# Nanobody variants against MecI

The target was the methicillin resistance regulatory protein MecI from Bacteroidota, or possibly one domain of it. Its binding site combined strands and loops with a helix bearing both acidic and basic side chains.

Target sequence: MYLCAINISCMEKLTAKEEEVLGLFWKKGPLYVREIVELYEDPKPHFNTISTIVRALEEKGYVGHTPKGKSYQYYAIVAEEDMGKKSLSSIVGRYFKNSYLRVVSSLVEDGNIPVEDLRKLLDEVEKSHNNKTD

Starting nanobody: EVQLLESGGGEVQPGGSLRLSCAASGFTSSLHSDSWYRQAPGKQREWVSVISSSGRLQYAESVKGRFTISRDNAKNTLYLQMSSLRAEDTAVYYCARLDMYYDGGDRRSWGQGTLVTVKP

Folding the sequences together gives this model.
Amino acid sequence: MYLCAINISCMEKLTAKEEEVLGLFWKKGPLYVREIVELYEDPKPHFNTISTIVRALEEKGYVGHTPKGKSYQYYAIVAEEDMGKKSLSSIVGRYFKNSYLRVVSSLVEDGNIPVEDLRKLLDEVEKSHNNKTD
Amino acid sequence: EVQLLESGGGEVQPGGSLRLSCAASGFTSSLHSDSWYRQAPGKQREWVSVISSSGRLQYAESVKGRFTISRDNAKNTLYLQMSSLRAEDTAVYYCARLDMYYDGGDRRSWGQGTLVTVKP
Repeated sequence: MYLCAINISCMEKLTAKEEEVLGLFWKKGPLYVREIVELYEDPKPHFNTISTIVRALEEKGYVGHTPKGKSYQYYAIVAEEDMGKKSLSSIVGRYFKNSYLRVVSSLVEDGNIPVEDLRKLLDEVEKSHNNKTD
Repeated sequence: EVQLLESGGGEVQPGGSLRLSCAASGFTSSLHSDSWYRQAPGKQREWVSVISSSGRLQYAESVKGRFTISRDNAKNTLYLQMSSLRAEDTAVYYCARLDMYYDGGDRRSWGQGTLVTVKP
């Protein structure tokens, strides 16, 4: 993590271990570090290893905490849906020339999205935008 | 140049209300989460609330039921409606945006902060 500009922190990608731990919060909800350790199969990771990963997630803005006496209960504050959108954007950028319409077109051509379902979605989106009047 | 600018802080009595605003400008990413953080004197900055890219809301336990986060995407403005304020809520409040990029290198932008003082 480093400053890209005034008041802007540029972050490295999450490590594989950071992503793994973040996923545990999505599956289990709020957790103490000791509970995260107990979710692993043997041999269990050291408490300090998990604590370091959780603190890195918190520093990067993916996790928050609630004080509970002498310890902290942590929870994900970045939604799993947002991480899914980020991953989809990566695939679209790398393999579909940054065009979401190319992805939709491919799925329609392959029969994975029936044209009628796409039409219904478009109608719903248009109704939502029209209902956002003045 | 990206910018987040908070306003609406001030002095209030316990039980009072304040509405904080955070104006965003210069941002180009559409995939972002917007958050409020606060920092009381002598303490670490702590997360208060988030609104996800899809509009899902989440709050720290200490403010749940008293604070409401919202966002007006047309005005590029984030809000925090604070009610039932307590002395413990005295802090500098910061807005933050986490921009998520498919190439990696997420960016977190911070505002300058706005002071909220709840009289003892």

Residues are numbered sequentially along each chain, not by an antibody scheme. All structures and binding outcomes were computational estimates, and none was measured.

At the start, the binder's CDR1 and CDR2 met the target helix around Glu81, Asp82, Lys85 and Lys86. CDR3 spanned from that helix to target Tyr62 and Met11, while framework Trp47 lay against target Tyr75 and Ile77.

## CDR3 and CDR1 at Tyr62 and the target helix

Round 1 introduced p.Met100Leu, and its predicted effect on affinity was beneficial. Binder Met100 had rested against target Asp82 and Lys86, whereas leucine kept only Asp82. The framework gained contacts, including a backbone hydrogen bond from Trp47 to target His65, so the shorter, branched side chain may have let the nanobody seat better. This variant became the working design.

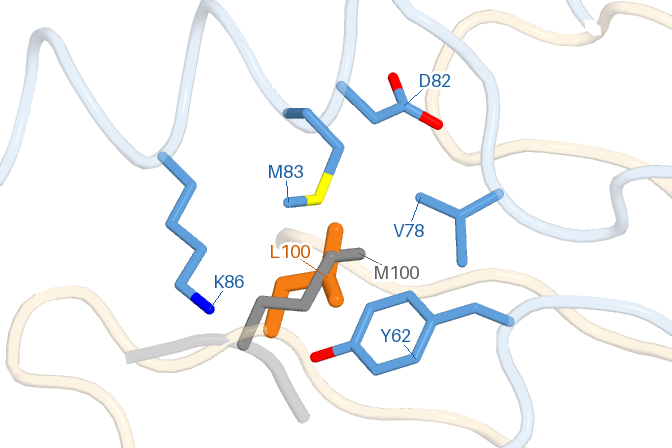
The p.Met100Leu mutation, with the old side chain in gray, the new one in orange, and target residues including Asp82 and Lys86 in blue. Throughout, dashed lines are the polar contacts of just the one model drawn; only those that persist from model to model count as bonds in the text.

In round 2, the p.Leu98Thr form was predicted to grip the target far less tightly. Binder Leu98 had packed against target Tyr62, and the variant could not be placed reliably. Threonine is shorter and more polar, and probably covered the aromatic ring poorly.

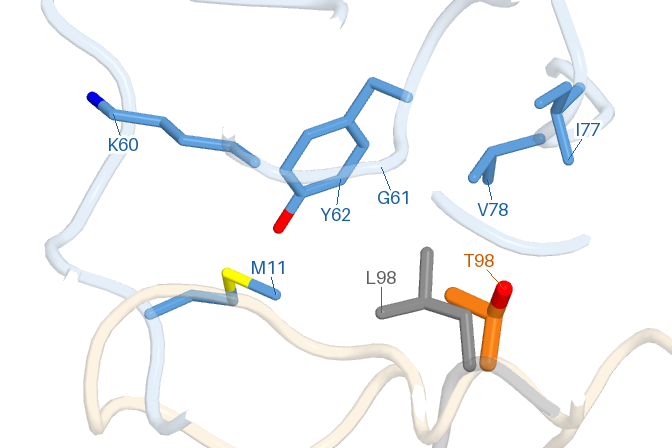
The p.Leu98Thr variant laid onto the earlier pose, near target Tyr62 and Val78.

In round 3, the p.Leu31Thr variant lost predicted affinity. Binder Leu31 had touched target Asp82, Lys85 and Lys86, but threonine reached only Asp82. Lysines offer long hydrocarbon stems beneath their charged tips, and leucine probably suited that surface better. Leu31 stayed.

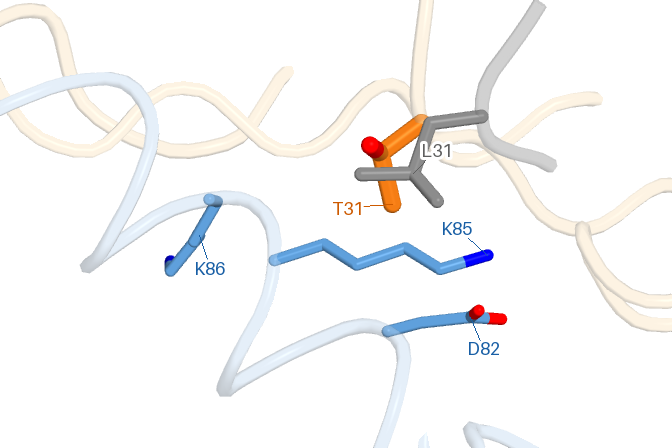
The p.Leu31Thr mutation beside target Asp82, Lys85 and Lys86.

Round 4 set p.Tyr59Phe/p.Leu100Glu against the working design, and the variant was computed to bind far more weakly. Binder Tyr59 had only grazed target Tyr75, while Leu100 had lain against target Asp82. No dependable pose emerged. Repulsion between the new glutamate and Asp82 was a plausible cause, although neither mutation was tested alone.

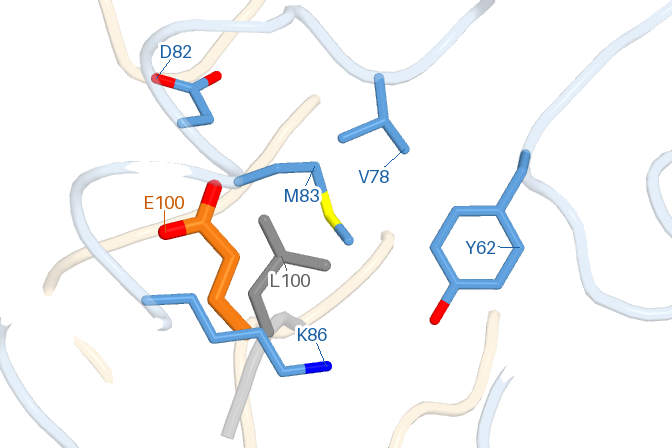
The p.Leu100Glu mutation laid onto the earlier pose, near target Val78, Asp82 and Met83.

Once p.Leu98Ala was made in round 5, the binder was expected to hold the target far more loosely than the working design did. Its placement was uncertain, and a methyl group probably could not replace leucine against target Tyr62. Since alanine adds no polar group, lost bulk was the simplest explanation for both results at binder position 98.

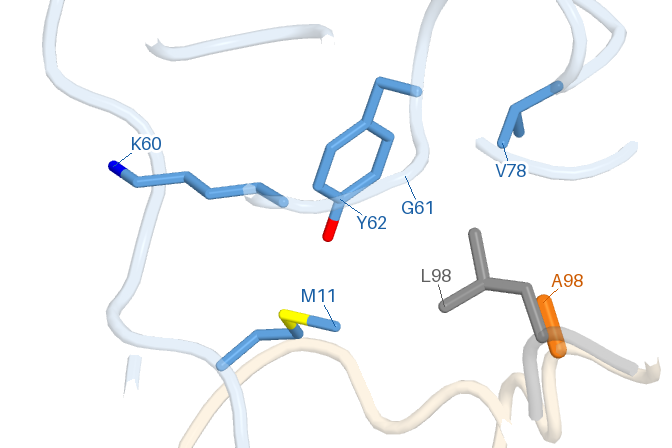
The p.Leu98Ala variant laid onto the earlier pose, near target Gly61, Tyr62 and Val78.

## CDR2 and CDR3 at the target loops

Round 6 made p.Ser52His, with a beneficial effect on modelled affinity. Binder Ser52 had scarcely reached target Ala79 and Asp82, whereas histidine packed against Val78 and Ala79, apparently filling space beside that loop. The pose shifted: binder Ser53 gained hydrogen bonds to target Asp82 and Lys85, while binder Leu31 left Asp82 and Lys86. His52 joined Leu100 in the working design.

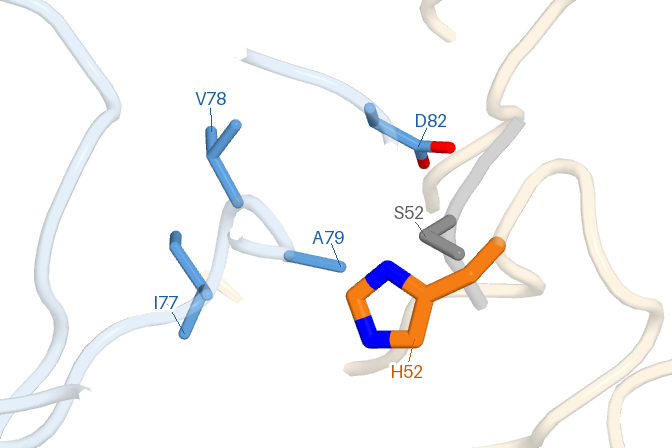
The p.Ser52His mutation beside target Ile77, Val78, Ala79 and Asp82.

The p.Arg108Thr form in round 7 had a far weaker predicted grip. Binder Arg108 had lain along target Met11 and Gly61 and hydrogen-bonded to the Gly61 backbone. With threonine, no trustworthy arrangement was found, perhaps because the short side chain could not reach this surface.

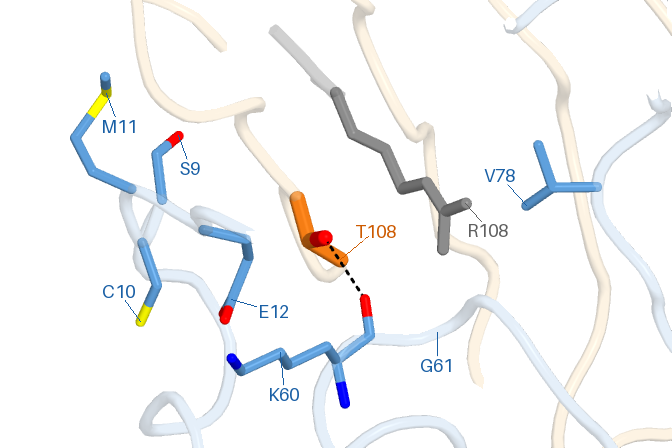
The p.Arg108Thr mutation near target Met11, Lys60 and Gly61.

In round 8, the p.His52Trp variant suffered a large loss of computed affinity. Binder His52 had fitted against target Val78 and Ala79, but the variant had no well-defined pose. The larger indole may have exceeded the room beside the loop.

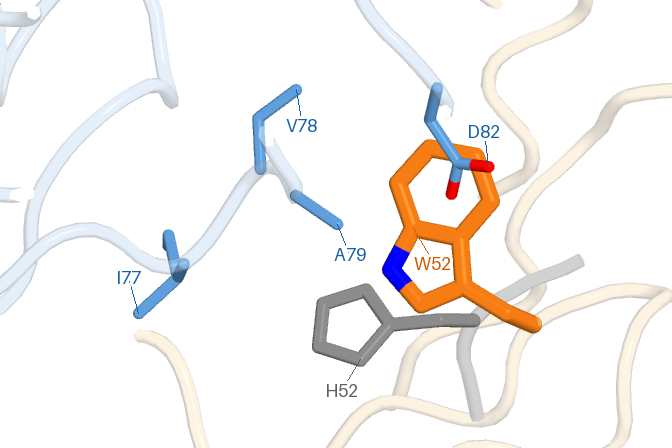
The p.His52Trp variant laid onto the earlier pose, beside target Val78 and Ala79.

Round 9 compared p.His52Arg/p.Tyr102Ser with the working design, and predicted binding was far weaker. Binder His52 had contacted target Val78 and Ala79, and binder Tyr102 had made a backbone hydrogen bond with target Ser89. The new contacts could not be established. A long, charged arginine may have suited the nonpolar loop poorly, but either mutation could have been responsible.

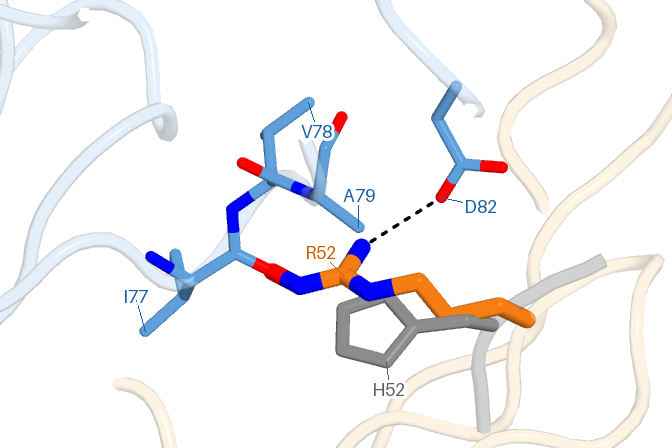
The p.His52Arg mutation beside target Val78, Ala79 and Asp82.

With p.Val50Trp/p.Leu100Tyr in round 10, the binder was expected to grip far more loosely. Binder Val50 had brushed target Ile77, and Leu100 had packed against target Asp82 and Lys86. The variant found no convincing position. Either aromatic side chain, or both, might have crowded the interface.

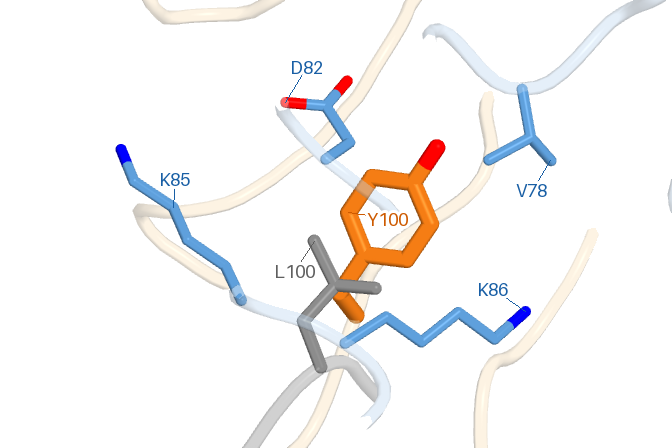
The p.Leu100Tyr mutation near target Val78, Asp82 and Lys86.

## CDR3 around target Lys86, Ser89 and Gly61

Round 11 tried p.Arg107Met, with essentially no effect on affinity expected. Binder Arg107 had touched target Tyr2, while methionine only skimmed target Lys86. A salt bridge from binder Glu61 to target Lys68 also disappeared. Neither lost contact appeared to matter much, and the working design kept Arg107.

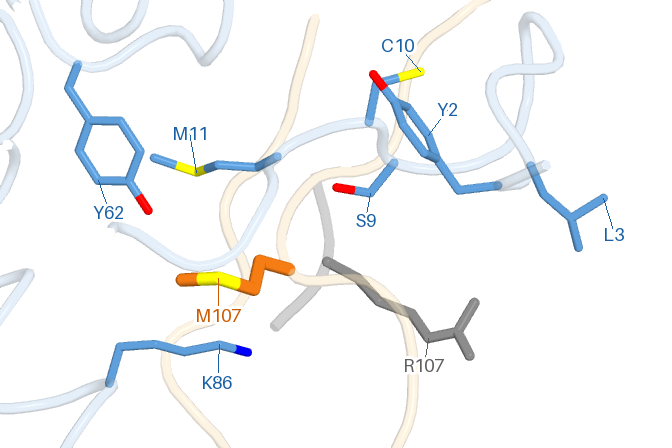
The p.Arg107Met mutation with target Tyr2, Met11 and Lys86.

In round 12, the p.Asp106Thr form was modelled as gripping far less tightly. Binder Asp106 had packed against target Lys86 and formed a salt bridge with it. Neutral threonine could not preserve that charge pairing, which may explain why the variant lacked a reliable pose.

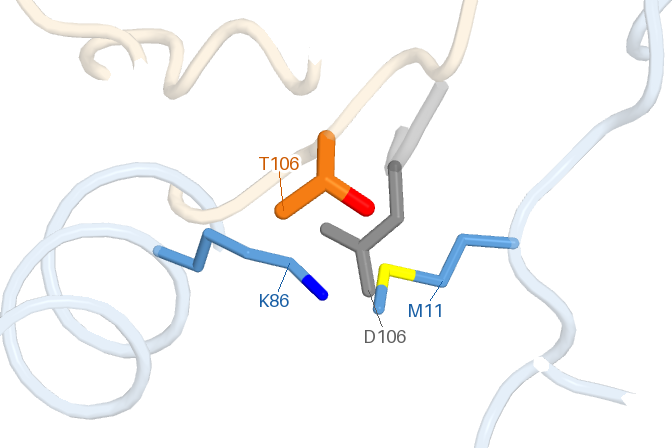
The p.Asp106Thr variant laid onto the earlier pose, near target Met11 and Lys86.

In round 13, the p.Tyr102Asp/p.Arg108Leu variant gained predicted affinity. Where binder Tyr102 had offered a backbone hydrogen bond to target Ser89, aspartate packed against and hydrogen-bonded with Ser89 and Ser90, the latter through backbone. Binder Leu108 lay on target Lys60 and Gly61, giving up arginine's Met11 contact and its hydrogen bond to Gly61.

A compact acceptor plausibly suited the serines, and leucine the lysine stem, but their contributions were not separated. The pose also moved, bringing binder Leu31 back to target Asp82 and Lys86 and costing binder Ser53 its hydrogen bonds. Both mutations were carried forward.

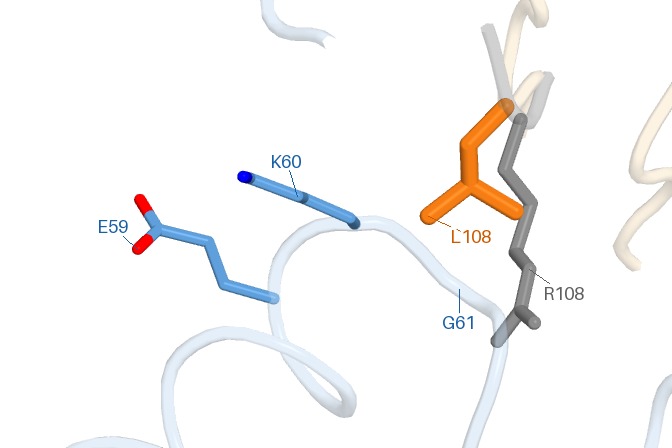
The p.Arg108Leu mutation near target Glu59, Lys60 and Gly61, with the old binder laid onto the new pose.

## The charged face of the target helix

Round 14 weighed p.Leu31Trp/p.His52Gly against the working design, and the two were predicted to bind about equally. At binder position 31, tryptophan kept target Lys85 and Lys86 and exchanged Asp82 for Ser89. Glycine lost histidine's packing against target Ile77, Val78 and Ala79 and hardly met Asp82. A gain at one position may have offset a loss at the other, or both may have been neutral. Neither mutation was kept.

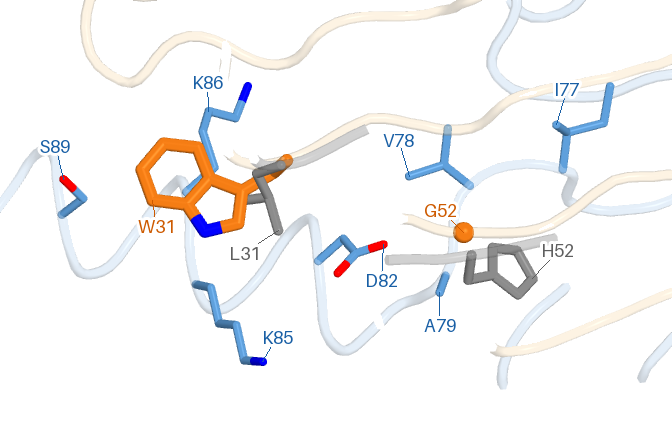
The p.Leu31Trp/p.His52Gly mutations with target Val78, Ala79, Lys85, Lys86 and Ser89.

Once p.Asp106Tyr was made in round 15, the computed grip was far looser. Binder Asp106 had nestled against target Tyr62 and Lys86, with a hydrogen bond to the first and a salt bridge to the second. The variant could not be positioned with confidence. Small and large neutral replacements had now both fared badly, suggesting that the carboxylate mattered.

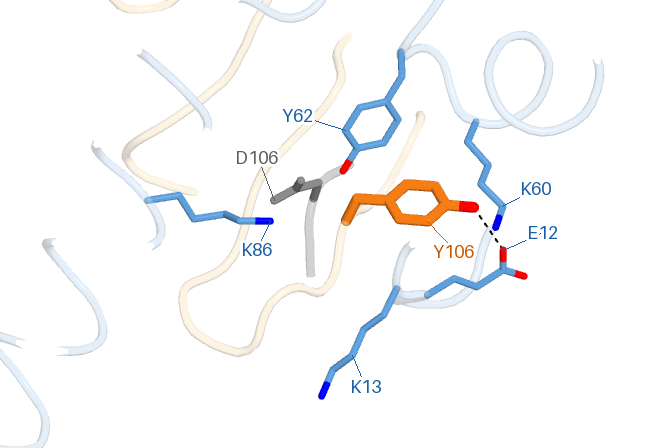
The p.Asp106Tyr mutation near target Lys13, Tyr62 and Lys86.

Round 16 introduced p.Ser53Tyr/p.Arg56Tyr, and the predicted effect on affinity was strongly detrimental. Binder Ser53 had made only glancing contact with target Asp82, whereas tyrosine packed against it and added a backbone hydrogen bond. Binder Tyr56, however, found no stable partner in place of arginine's salt bridge to target Glu81. The backbone bond from binder Trp47 to target His65 also disappeared. Lost charge pairing or disturbed seating could have contributed, and neither mutation could be singled out.

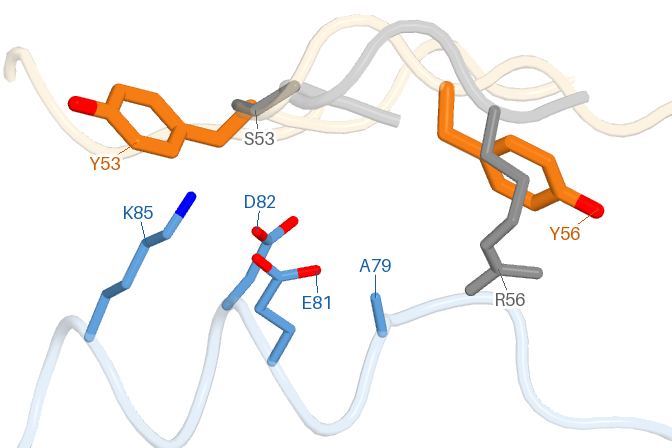
The p.Ser53Tyr/p.Arg56Tyr mutations beside target Ala79, Glu81, Asp82 and Lys85.

## The whole interface

The best design overall came from round 13 and carried p.Ser52His/p.Met100Leu/p.Tyr102Asp/p.Arg108Leu. Its predicted binding was far better than that of the start, and its interface was modelled with moderate confidence.

Final nanobody: EVQLLESGGGEVQPGGSLRLSCAASGFTSSLHSDSWYRQAPGKQREWVSVIHSSGRLQYAESVKGRFTISRDNAKNTLYLQMSSLRAEDTAVYYCARLDLYDDGGDRLSWGQGTLVTVKP

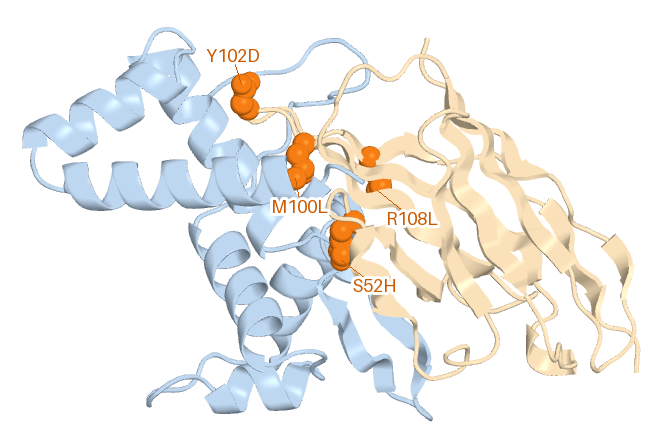
The final complex, with the target in pale blue, the binder in pale orange, and side chains that differ from the start as orange spheres.

The predictions favored medium-sized hydrophobic side chains across the site: binder Leu98 on target Tyr62 and Val78, Leu100 between target Val78 and the helix, and Leu31 along target Lys85 and Lys86. Binder His52 suited the loop from target Ile77 to Ala79, while framework Trp47 lay against the neighboring strands.

Among polar contacts, they most clearly favored binder Asp106 facing target Lys86 and Tyr62. Paired mutations gave less direct support for binder Arg56 opposite target Glu81, and for Asp102 at target Ser89 and Ser90 together with Leu108 at target Lys60 and Gly61.

On the binder, the predictions argued against shrinking Leu31 or Leu98, removing the charge at 106, and placing threonine at 108 or tryptophan at 52. Combinations containing glutamate or tyrosine at 100, tryptophan at 50, arginine at 52, or tyrosines at 53 and 56 were also disfavored.